The target is a GIY-YIG domain-containing protein from the Patescibacteria group.

Target sequence: MHPCLYVLKSLKNGRFYIGSTSDLERRLKEHFGNKSKYTRETGPYKIVFSQIYETLHEARRAEKWLKSLKDRSFIVRIIQSGRLEKKF

Starting nanobody, numbered sequentially along the chain: QVQLQESGGGLVEAGGSLRLSCLGSGLTSSIFKMGWFRQAPGKEREFVASIWTSIGFTNYADSVKGRFTISRDNAKNTVYLQMSSLKPEDTAVYYCAGERRSSRYVWGQGTQVTVSS

Structure prediction before any mutation:
């Protein structure tokens, strides 16, 4: 069980979706699945960032905070650096 | 205690290929995602590629997509970065990193990759 913040990018329009989950492995399997050649090839979204937190509560606070910025360039920056440095 | 040790760096001509290795030792079960980062002189460290240790999902920086491949050994102690179609812009110190809970990272010492034109 891996509480995580994650960011998806739409393959259709490049928009970002920000989410959090208590079970990233299960969530990633749902998006990219064991049968998921179709999803990887034709899906509307690709995961572009993830970061593991100690608790789901922390991950949800990180999600809320990142959404509140409404700042696409900041999201691009954490994707490039691979890390969100702020603690929650 | 977890230790990561990179190897495989060196000098290579543009268009060439190189394979980096990252050997993990110690309490590696505490690592949930492995990755490669790089830092060129005067620049910030940037993400290159990652792989989830249990489910094998991968992610790549746009700048290396289609040219670099991250993979792991079936024995679960080594992660590789296969680099092809290398460009001078890929010149950097490459770091292996392991992500633990609470966003804590374990870092290797780094290995130099130099791509000559």
């Amino acid at each position: 069980m891996h509480p995580c913040l994650y960011v998806l990018k739409s393959l259709k329009n490049g928009r970002f979706y920000i989410g959090s989950t208590s079970d990233l492995e299960r969530r990633l399997k749902e998006h990219f699945g064991n049968k998921s050649k179709y999803t990887r090839e034709t899906g509307p979204y690709k995961i572009v960032f993830s970061q593991i937190y100690e608790t789901l509560h922390e991950a949800r606070r990180a999600e809320k905070w990142l959404k509140s910025l409404k700042d696409r360039s900041f999201i691009v920056r954490i994707i490039q650096s691979g890390r969100l440095e702020k603690k929650f | 205690q977890v230790q990561l040790q990179e190897s495989g760096g060196g000098l290579v001509e543009a268009g060439g290929s190189l394979r980096l290795s990252c050997l993990g030792s110690g309490l590696t079960s505490s690592i949930f995602k492995m990755g490669w980062f790089r830092q060129a002189p005067g620049k910030e460290r940037e993400f290159v590629a990652s792989i989830w240790t249990s489910i094998g999902f991968t992610n790549y920086a746009d700048s290396v997509k289609g040219r670099f491949t991250i993979s792991r050994d079936n024995a679960k102690n080594t992660v590789y970065l296969q680099m092809s179609s290398l460009k001078p812009e890929d010149t950097a110190v490459y770091y292996c990193a392991g992500e633990r809970r609470s966003s804590r990272y374990v870092w290797g010492q780094g290995t130099q990759v130099t791509v000559s034109s």

Every structure here is a computed model, and every binding outcome is a prediction drawn from such models.

Could you tell me whether tyrosine in place of the binder's Trp52, with aspartate in place of Phe57, is likely to hurt the interaction? Yes, it likely does. In the starting nanobody, our working design, these CDR2 rings cover a largely hydrophobic patch: Trp52 lies against the target's Leu24, Leu28, Ser50 and Ile52, and Phe57 against its Leu28 and Phe32. The variant has no reliable pose, but a smaller ring and a charge would plausibly cover that patch poorly.

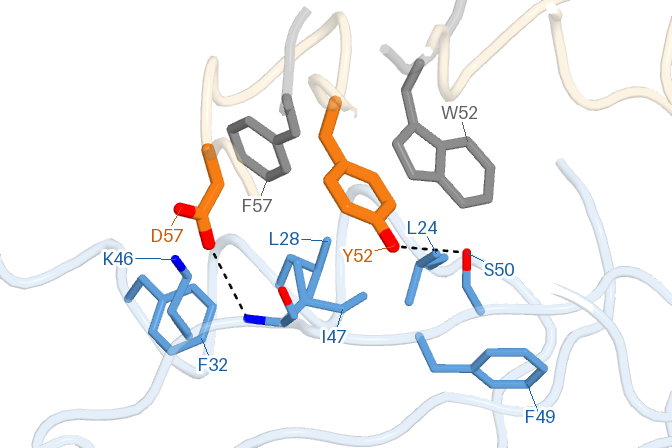
Tyrosine in place of Trp52 and aspartate in place of Phe57 near the target's Leu24, Leu28 and Phe32, with old side chains gray, new ones orange and target residues blue. These views use one predicted model apiece and draw its polar contacts as dashes; the text follows the consensus of the predictions, so the two can differ.

True or false: arginine in place of the binder's Trp52 would outperform the working design. False, it is predicted to bind far worse. Its placement is uncertain, but this lone mutation suggests that a flexible, charged chain cannot replace a broad ring among the target's leucines.

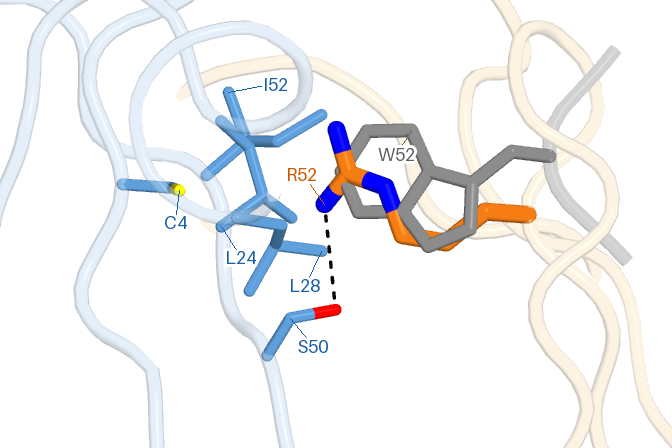
Arginine in place of Trp52, near the target's Leu24, Leu28 and Ile52.

Would a variant with aspartate in place of Glu99 and threonine in place of Tyr105, both in CDR3, bind less well? Yes, much less well, by prediction. Glu99 rests on the target's Gln51 and Ile52 and hydrogen-bonds to the latter's backbone, while Tyr105 lies against its Arg83. No dependable pose emerges; the shorter side chains may fall short of these partners.

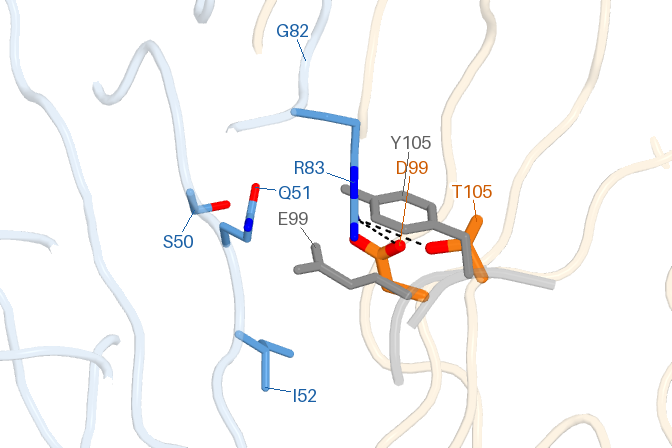
Aspartate in place of Glu99 and threonine in place of Tyr105, near the target's Gln51, Ile52 and Arg83.

How would you categorise threonine in place of CDR1's Lys33: affinity-enhancing, reducing or neutral? Strongly affinity-reducing, the model predicts. Lys33 hydrogen-bonds to both the side chain and backbone of the target's Ser50. The variant cannot be placed with confidence, but threonine probably lacks the necessary reach.

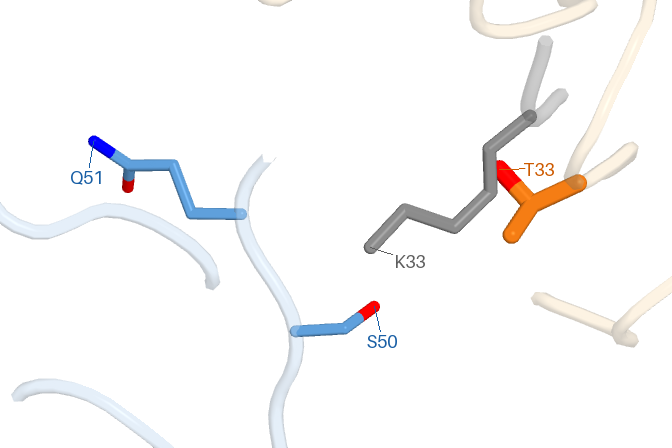
Threonine in place of Lys33, near the target's Ser50 and Gln51.

If you don't mind my asking, does methionine in place of Arg101, with tyrosine in place of Ser103, loosen the binder's hold? Yes, the predicted hold is reduced. In CDR3, Arg101 touches the target's Ile52 and hydrogen-bonds to its Met1 backbone, while Ser103 bonds to its Gln51 and pairs with its Ile52 backbone. A bulky ring might disturb that pairing, though the pose is unresolved and either mutation could be responsible.

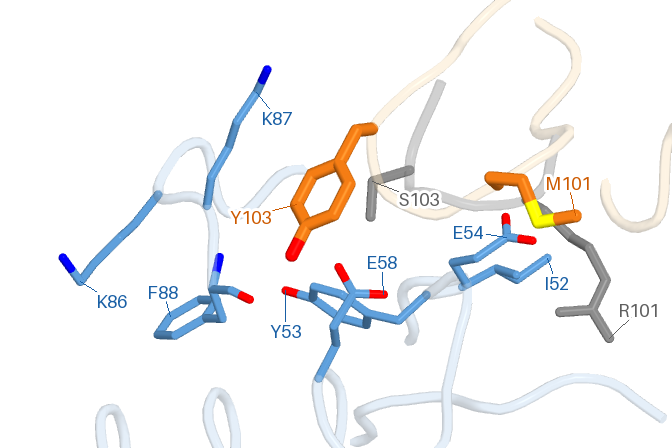
Methionine in place of Arg101 and tyrosine in place of Ser103, laid onto the earlier pose near the target's Ile52, Tyr53 and Glu54.

What does histidine in place of Trp52, with tyrosine in place of Asn59, do to binding? It weakens predicted binding, and leaves no trustworthy pose. Histidine offers less hydrophobic surface than tryptophan, and tyrosine may not reproduce the hydrogen bonds from CDR2's Asn59 to the target's Lys46 and Val48 backbone.

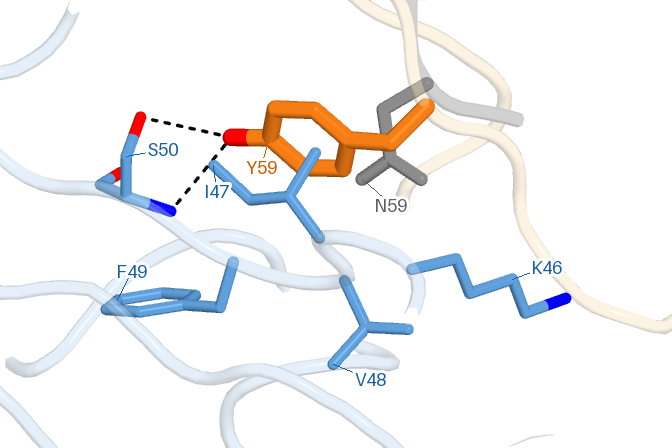
Tyrosine in place of Asn59, near the target's Lys46, Ile47 and Val48.

Might I ask whether valine in place of CDR3's Ser102 is likely to hurt the interaction? Yes, it likely hurts badly. Ser102 hydrogen-bonds to the target's Glu54. Valine has no hydroxyl, and its branched shape may also crowd the loop; without a credible pose, these explanations cannot be separated.

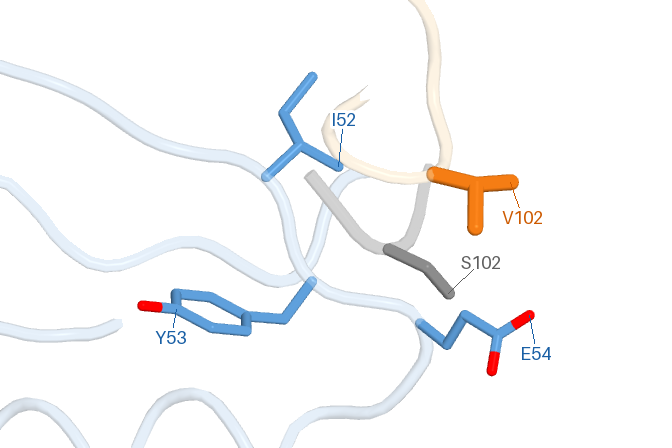
Valine in place of Ser102, near the target's Ile52, Tyr53 and Glu54.

True or false: valine in place of Glu99, with serine in place of Tyr105, would beat the working design. False, it is expected to fall far behind. The model settles on no arrangement, but valine's side chain cannot hydrogen-bond to the target's Ile52 backbone, and serine offers its Arg83 little surface.

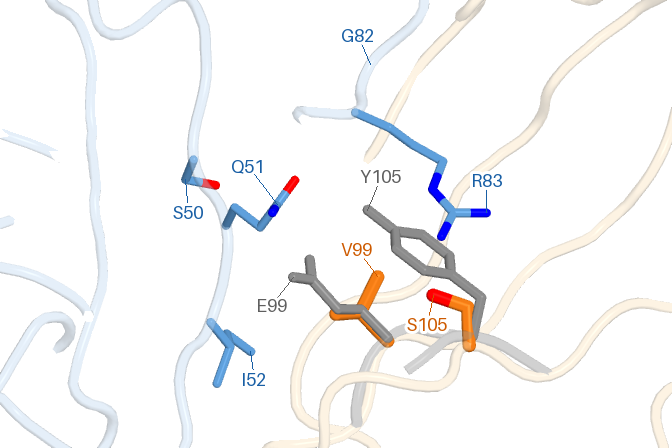
Valine in place of Glu99 and serine in place of Tyr105, laid onto the earlier pose near the target's Ile52 and Arg83.

Would aspartate in place of Phe57, with tyrosine in place of Arg101, make the nanobody bind less well? Yes, far less well in the prediction. The new contacts are unknown. A charge beside the target's Leu28 and Phe32 could be costly, as could a rigid ring near its Met1 and Ile52.

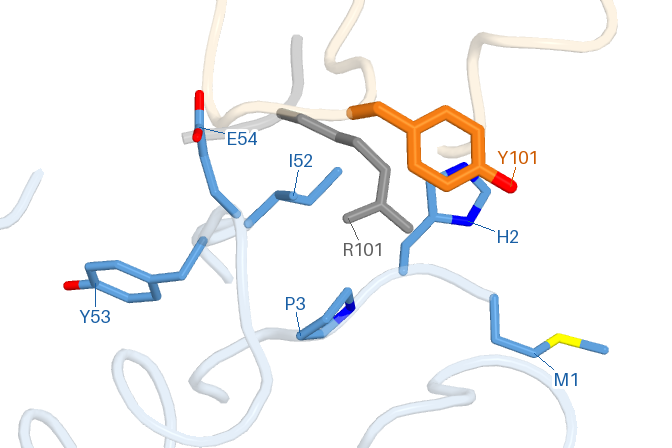
Tyrosine in place of Arg101, near the target's Met1, His2 and Ile52.

Is lysine in place of the binder's Tyr105 affinity-enhancing, reducing or neutral? It is computed to be sharply affinity-reducing. Although the pose is uncertain, the mutation removes a ring from the target's Arg83 and puts a like charge nearby. Lost packing would also fit the threonine and serine variants.

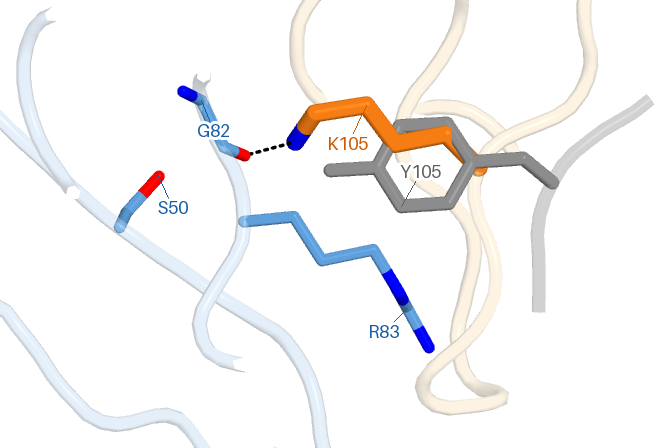
Lysine in place of Tyr105, near the target's Gly82 and Arg83.

Forgive my asking, but does methionine in place of Phe57, with tyrosine in place of Glu99, reduce the binder's hold? Yes, the modelled hold is greatly reduced. Methionine stays hydrophobic but gives up the ring against the target's Phe32, and tyrosine may fit poorly beside its Gln51 and Ile52. With no convincing pose, neither can be singled out.

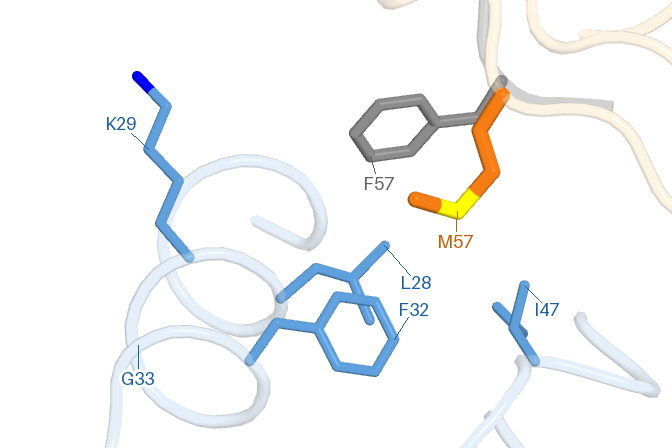
Methionine in place of Phe57, near the target's Leu28, Lys29 and Phe32.

What happens to binding with arginine in place of Ser54 and lysine in place of Asn59? It is predicted to weaken greatly. In CDR2, Ser54 hydrogen-bonds to the target's Glu25, and Asn59 to its Lys46. Arginine could suit the glutamate, whereas lysine might be repelled by Lys46, but there is no firm pose to check this against.

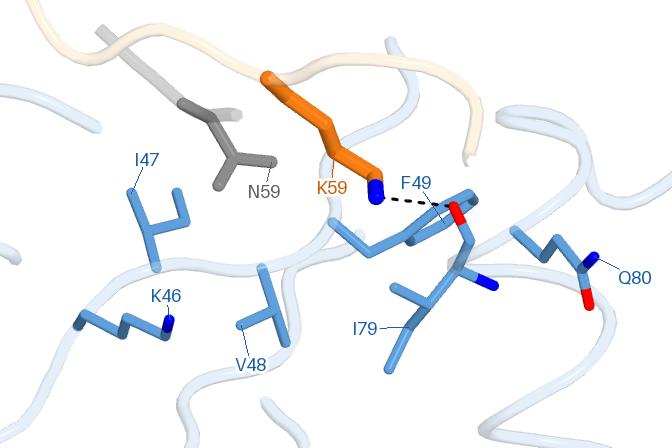
Lysine in place of Asn59, near the target's Lys46, Ile47 and Val48.

Could you let me know whether valine in place of the binder's Phe32, with serine in place of Arg101, is likely to hurt the interaction? No, it should actually help, and both mutations enter the working design. In CDR1, Val32 keeps the contacts with the target's His2 and Ile52. Ser101 leaves the target's Met1 and Ile52 to nestle against its Tyr53 and Glu54, hydrogen-bonding to the glutamate. A small side chain may let CDR3 sit better, though the pair shares the credit. Elsewhere, the framework's Phe37 gains contact with the target's Arg83, while Ser54 loses its bond to the target's Glu25.

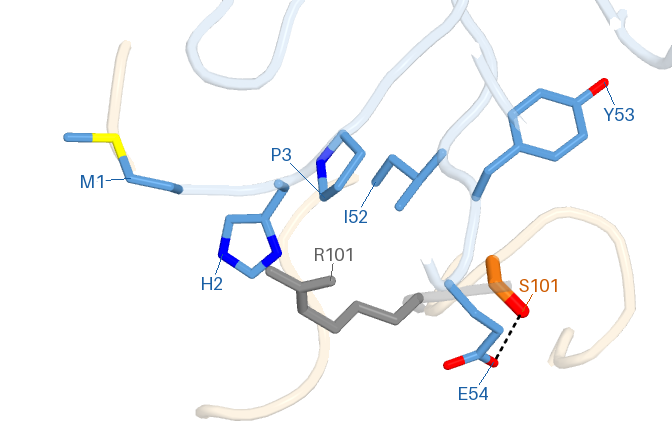
Serine in place of Arg101, near the target's Ile52, Tyr53 and Glu54.

True or false: tyrosine in place of Phe57, with alanine in place of Ser102, would outperform this working design. True, by a wide predicted margin, and both are kept. The ring at 57 moves from the target's Leu24, Glu25 and Leu28 to its Ile47, hydrogen-bonding to that backbone. Ser102 by now lies against the target's Gln51 and Tyr53 and pairs with its Ile52 backbone; alanine preserves all this and adds a backbone hydrogen bond to its Arg83. Neither mutation is tested alone, but valine's earlier result suggests that smallness matters more at 102 than a hydroxyl.

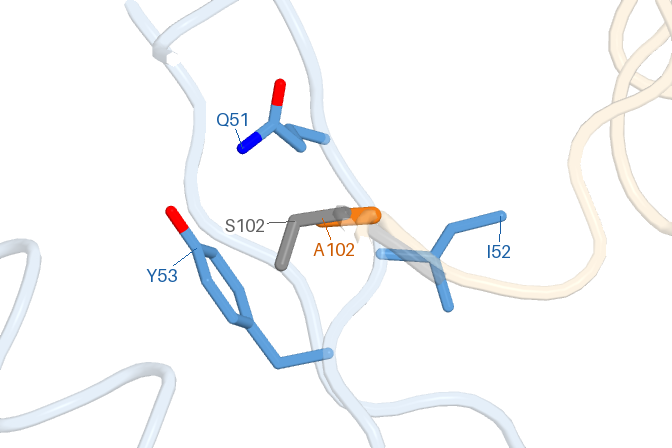
Alanine in place of Ser102, near the target's Gln51, Ile52 and Tyr53.

Would a variant with asparagine in place of Ser103 and aspartate in place of Tyr105 bind less well? Yes, it is expected to. Ser103 now only grazes the target's Glu54, whereas asparagine packs against its Tyr53 and Glu54. Asp105 swaps ring packing for a salt bridge to the target's Arg83. However, the binder's Ser101 loses its Glu54 hydrogen bond and much of its packing, and these losses may outweigh the new contacts.

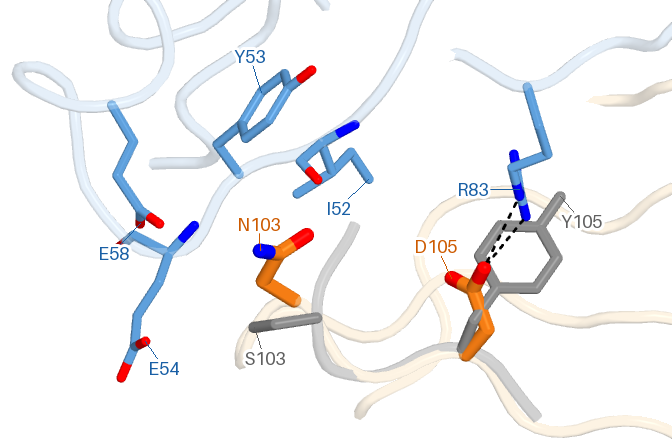
Asparagine in place of Ser103 and aspartate in place of Tyr105 near the target's Tyr53, Glu54 and Arg83, with the old binder laid onto the new pose.

How would you class phenylalanine in place of Tyr57 with arginine in place of Ser101: affinity-enhancing, reducing or neutral? Heavily affinity-reducing, by prediction. Phe57 exchanges the hydrogen bond to the target's Ile47 for contact with its Leu28. Arg101 gives up serine's bond to the target's Glu54 and only brushes its His2 and Ile52. Backbone pairing with that Ile52 slips from Ala102 to Ser103, suggesting a displaced loop.

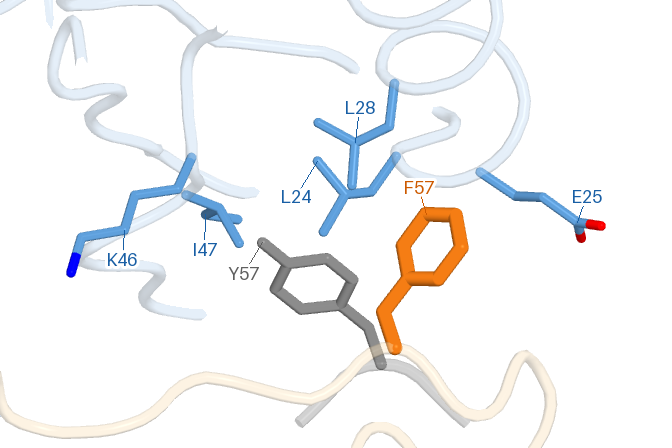
Phenylalanine in place of Tyr57, near the target's Leu24, Leu28 and Ile47.

I hope you don't mind my asking, but does arginine in place of Ser54, on its own, reduce the binder's hold? No, the predicted hold becomes firmer, and the mutation joins the working design. Ser54 has no lasting contact at this stage, while arginine reaches the target's Glu25 and forms a salt bridge. Asn59 also gains a bond to the target's Ile47 backbone. The earlier setback with this arginine may therefore reflect the accompanying Lys59, although the rest of the binder has changed too.

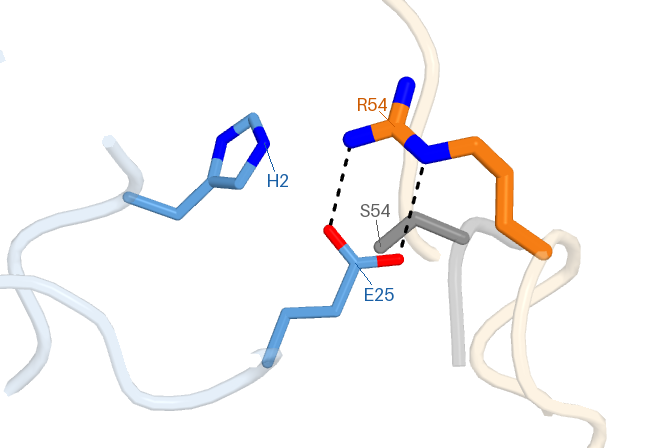
Arginine in place of Ser54, near the target's Glu25 and His2.

What does arginine in place of Ser101 do to binding by itself? It severely weakens predicted binding. Serine's close fit against the target's Ile52, Tyr53 and Glu54 gives way to glancing contacts, and backbone pairing again shifts from Ala102 to Ser103. This mutation alone is enough for a large loss, apparently because a long side chain unseats CDR3, so the earlier paired variant cannot establish the value of Tyr57's hydroxyl.

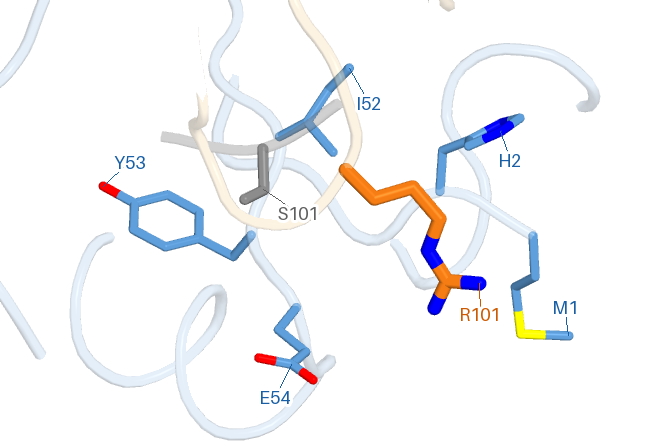
Arginine in place of Ser101, near the target's His2, Ile52 and Glu54.

The best design overall carries Val32, Arg54, Tyr57, Ser101 and Ala102. It is predicted to bind far better than the start, with a confidently modelled interface.

Final sequence: QVQLQESGGGLVEAGGSLRLSCLGSGLTSSIVKMGWFRQAPGKEREFVASIWTRIGYTNYADSVKGRFTISRDNAKNTVYLQMSSLKPEDTAVYYCAGERSASRYVWGQGTQVTVSS

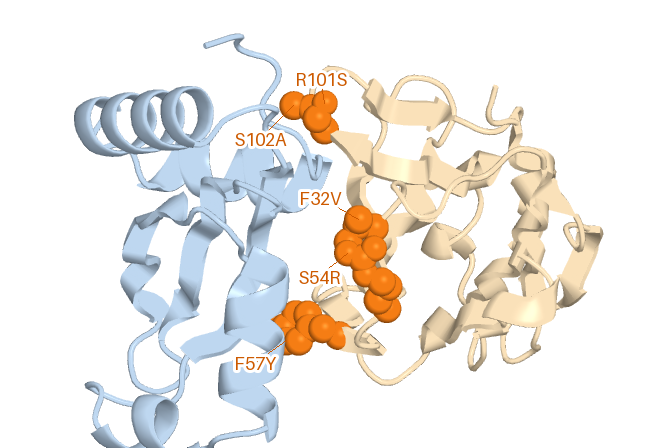
The final complex, with the target pale blue, the binder pale orange and side chains that differ from the start as orange spheres.

Against the target's helix, the predictions favor large aromatic residues in CDR2: Trp52 over Leu24 and Leu28, and a ring at 57, where tyrosine lies against the target's Leu28 and Phe32 in the final model. Arg54 complements the neighbouring target residue Glu25. Along the target's strands, they favor the binder's Lys33 bonding to Ser50, its Asn59 to the Ile47 backbone, and its Glu99 to the Ile52 backbone. CDR3 does best with small residues, Ser101 bonding to the target's Glu54 and Ala102 pairing with its Ile52 backbone, plus the Tyr105 ring against its Arg83.

The predictions argue against shrinking or charging the rings at binder positions 52 and 105, shortening Lys33, and putting bulk at 101 or branching at 102. They favor added charge where it reaches a partner while leaving CDR3 seated along the target's strand.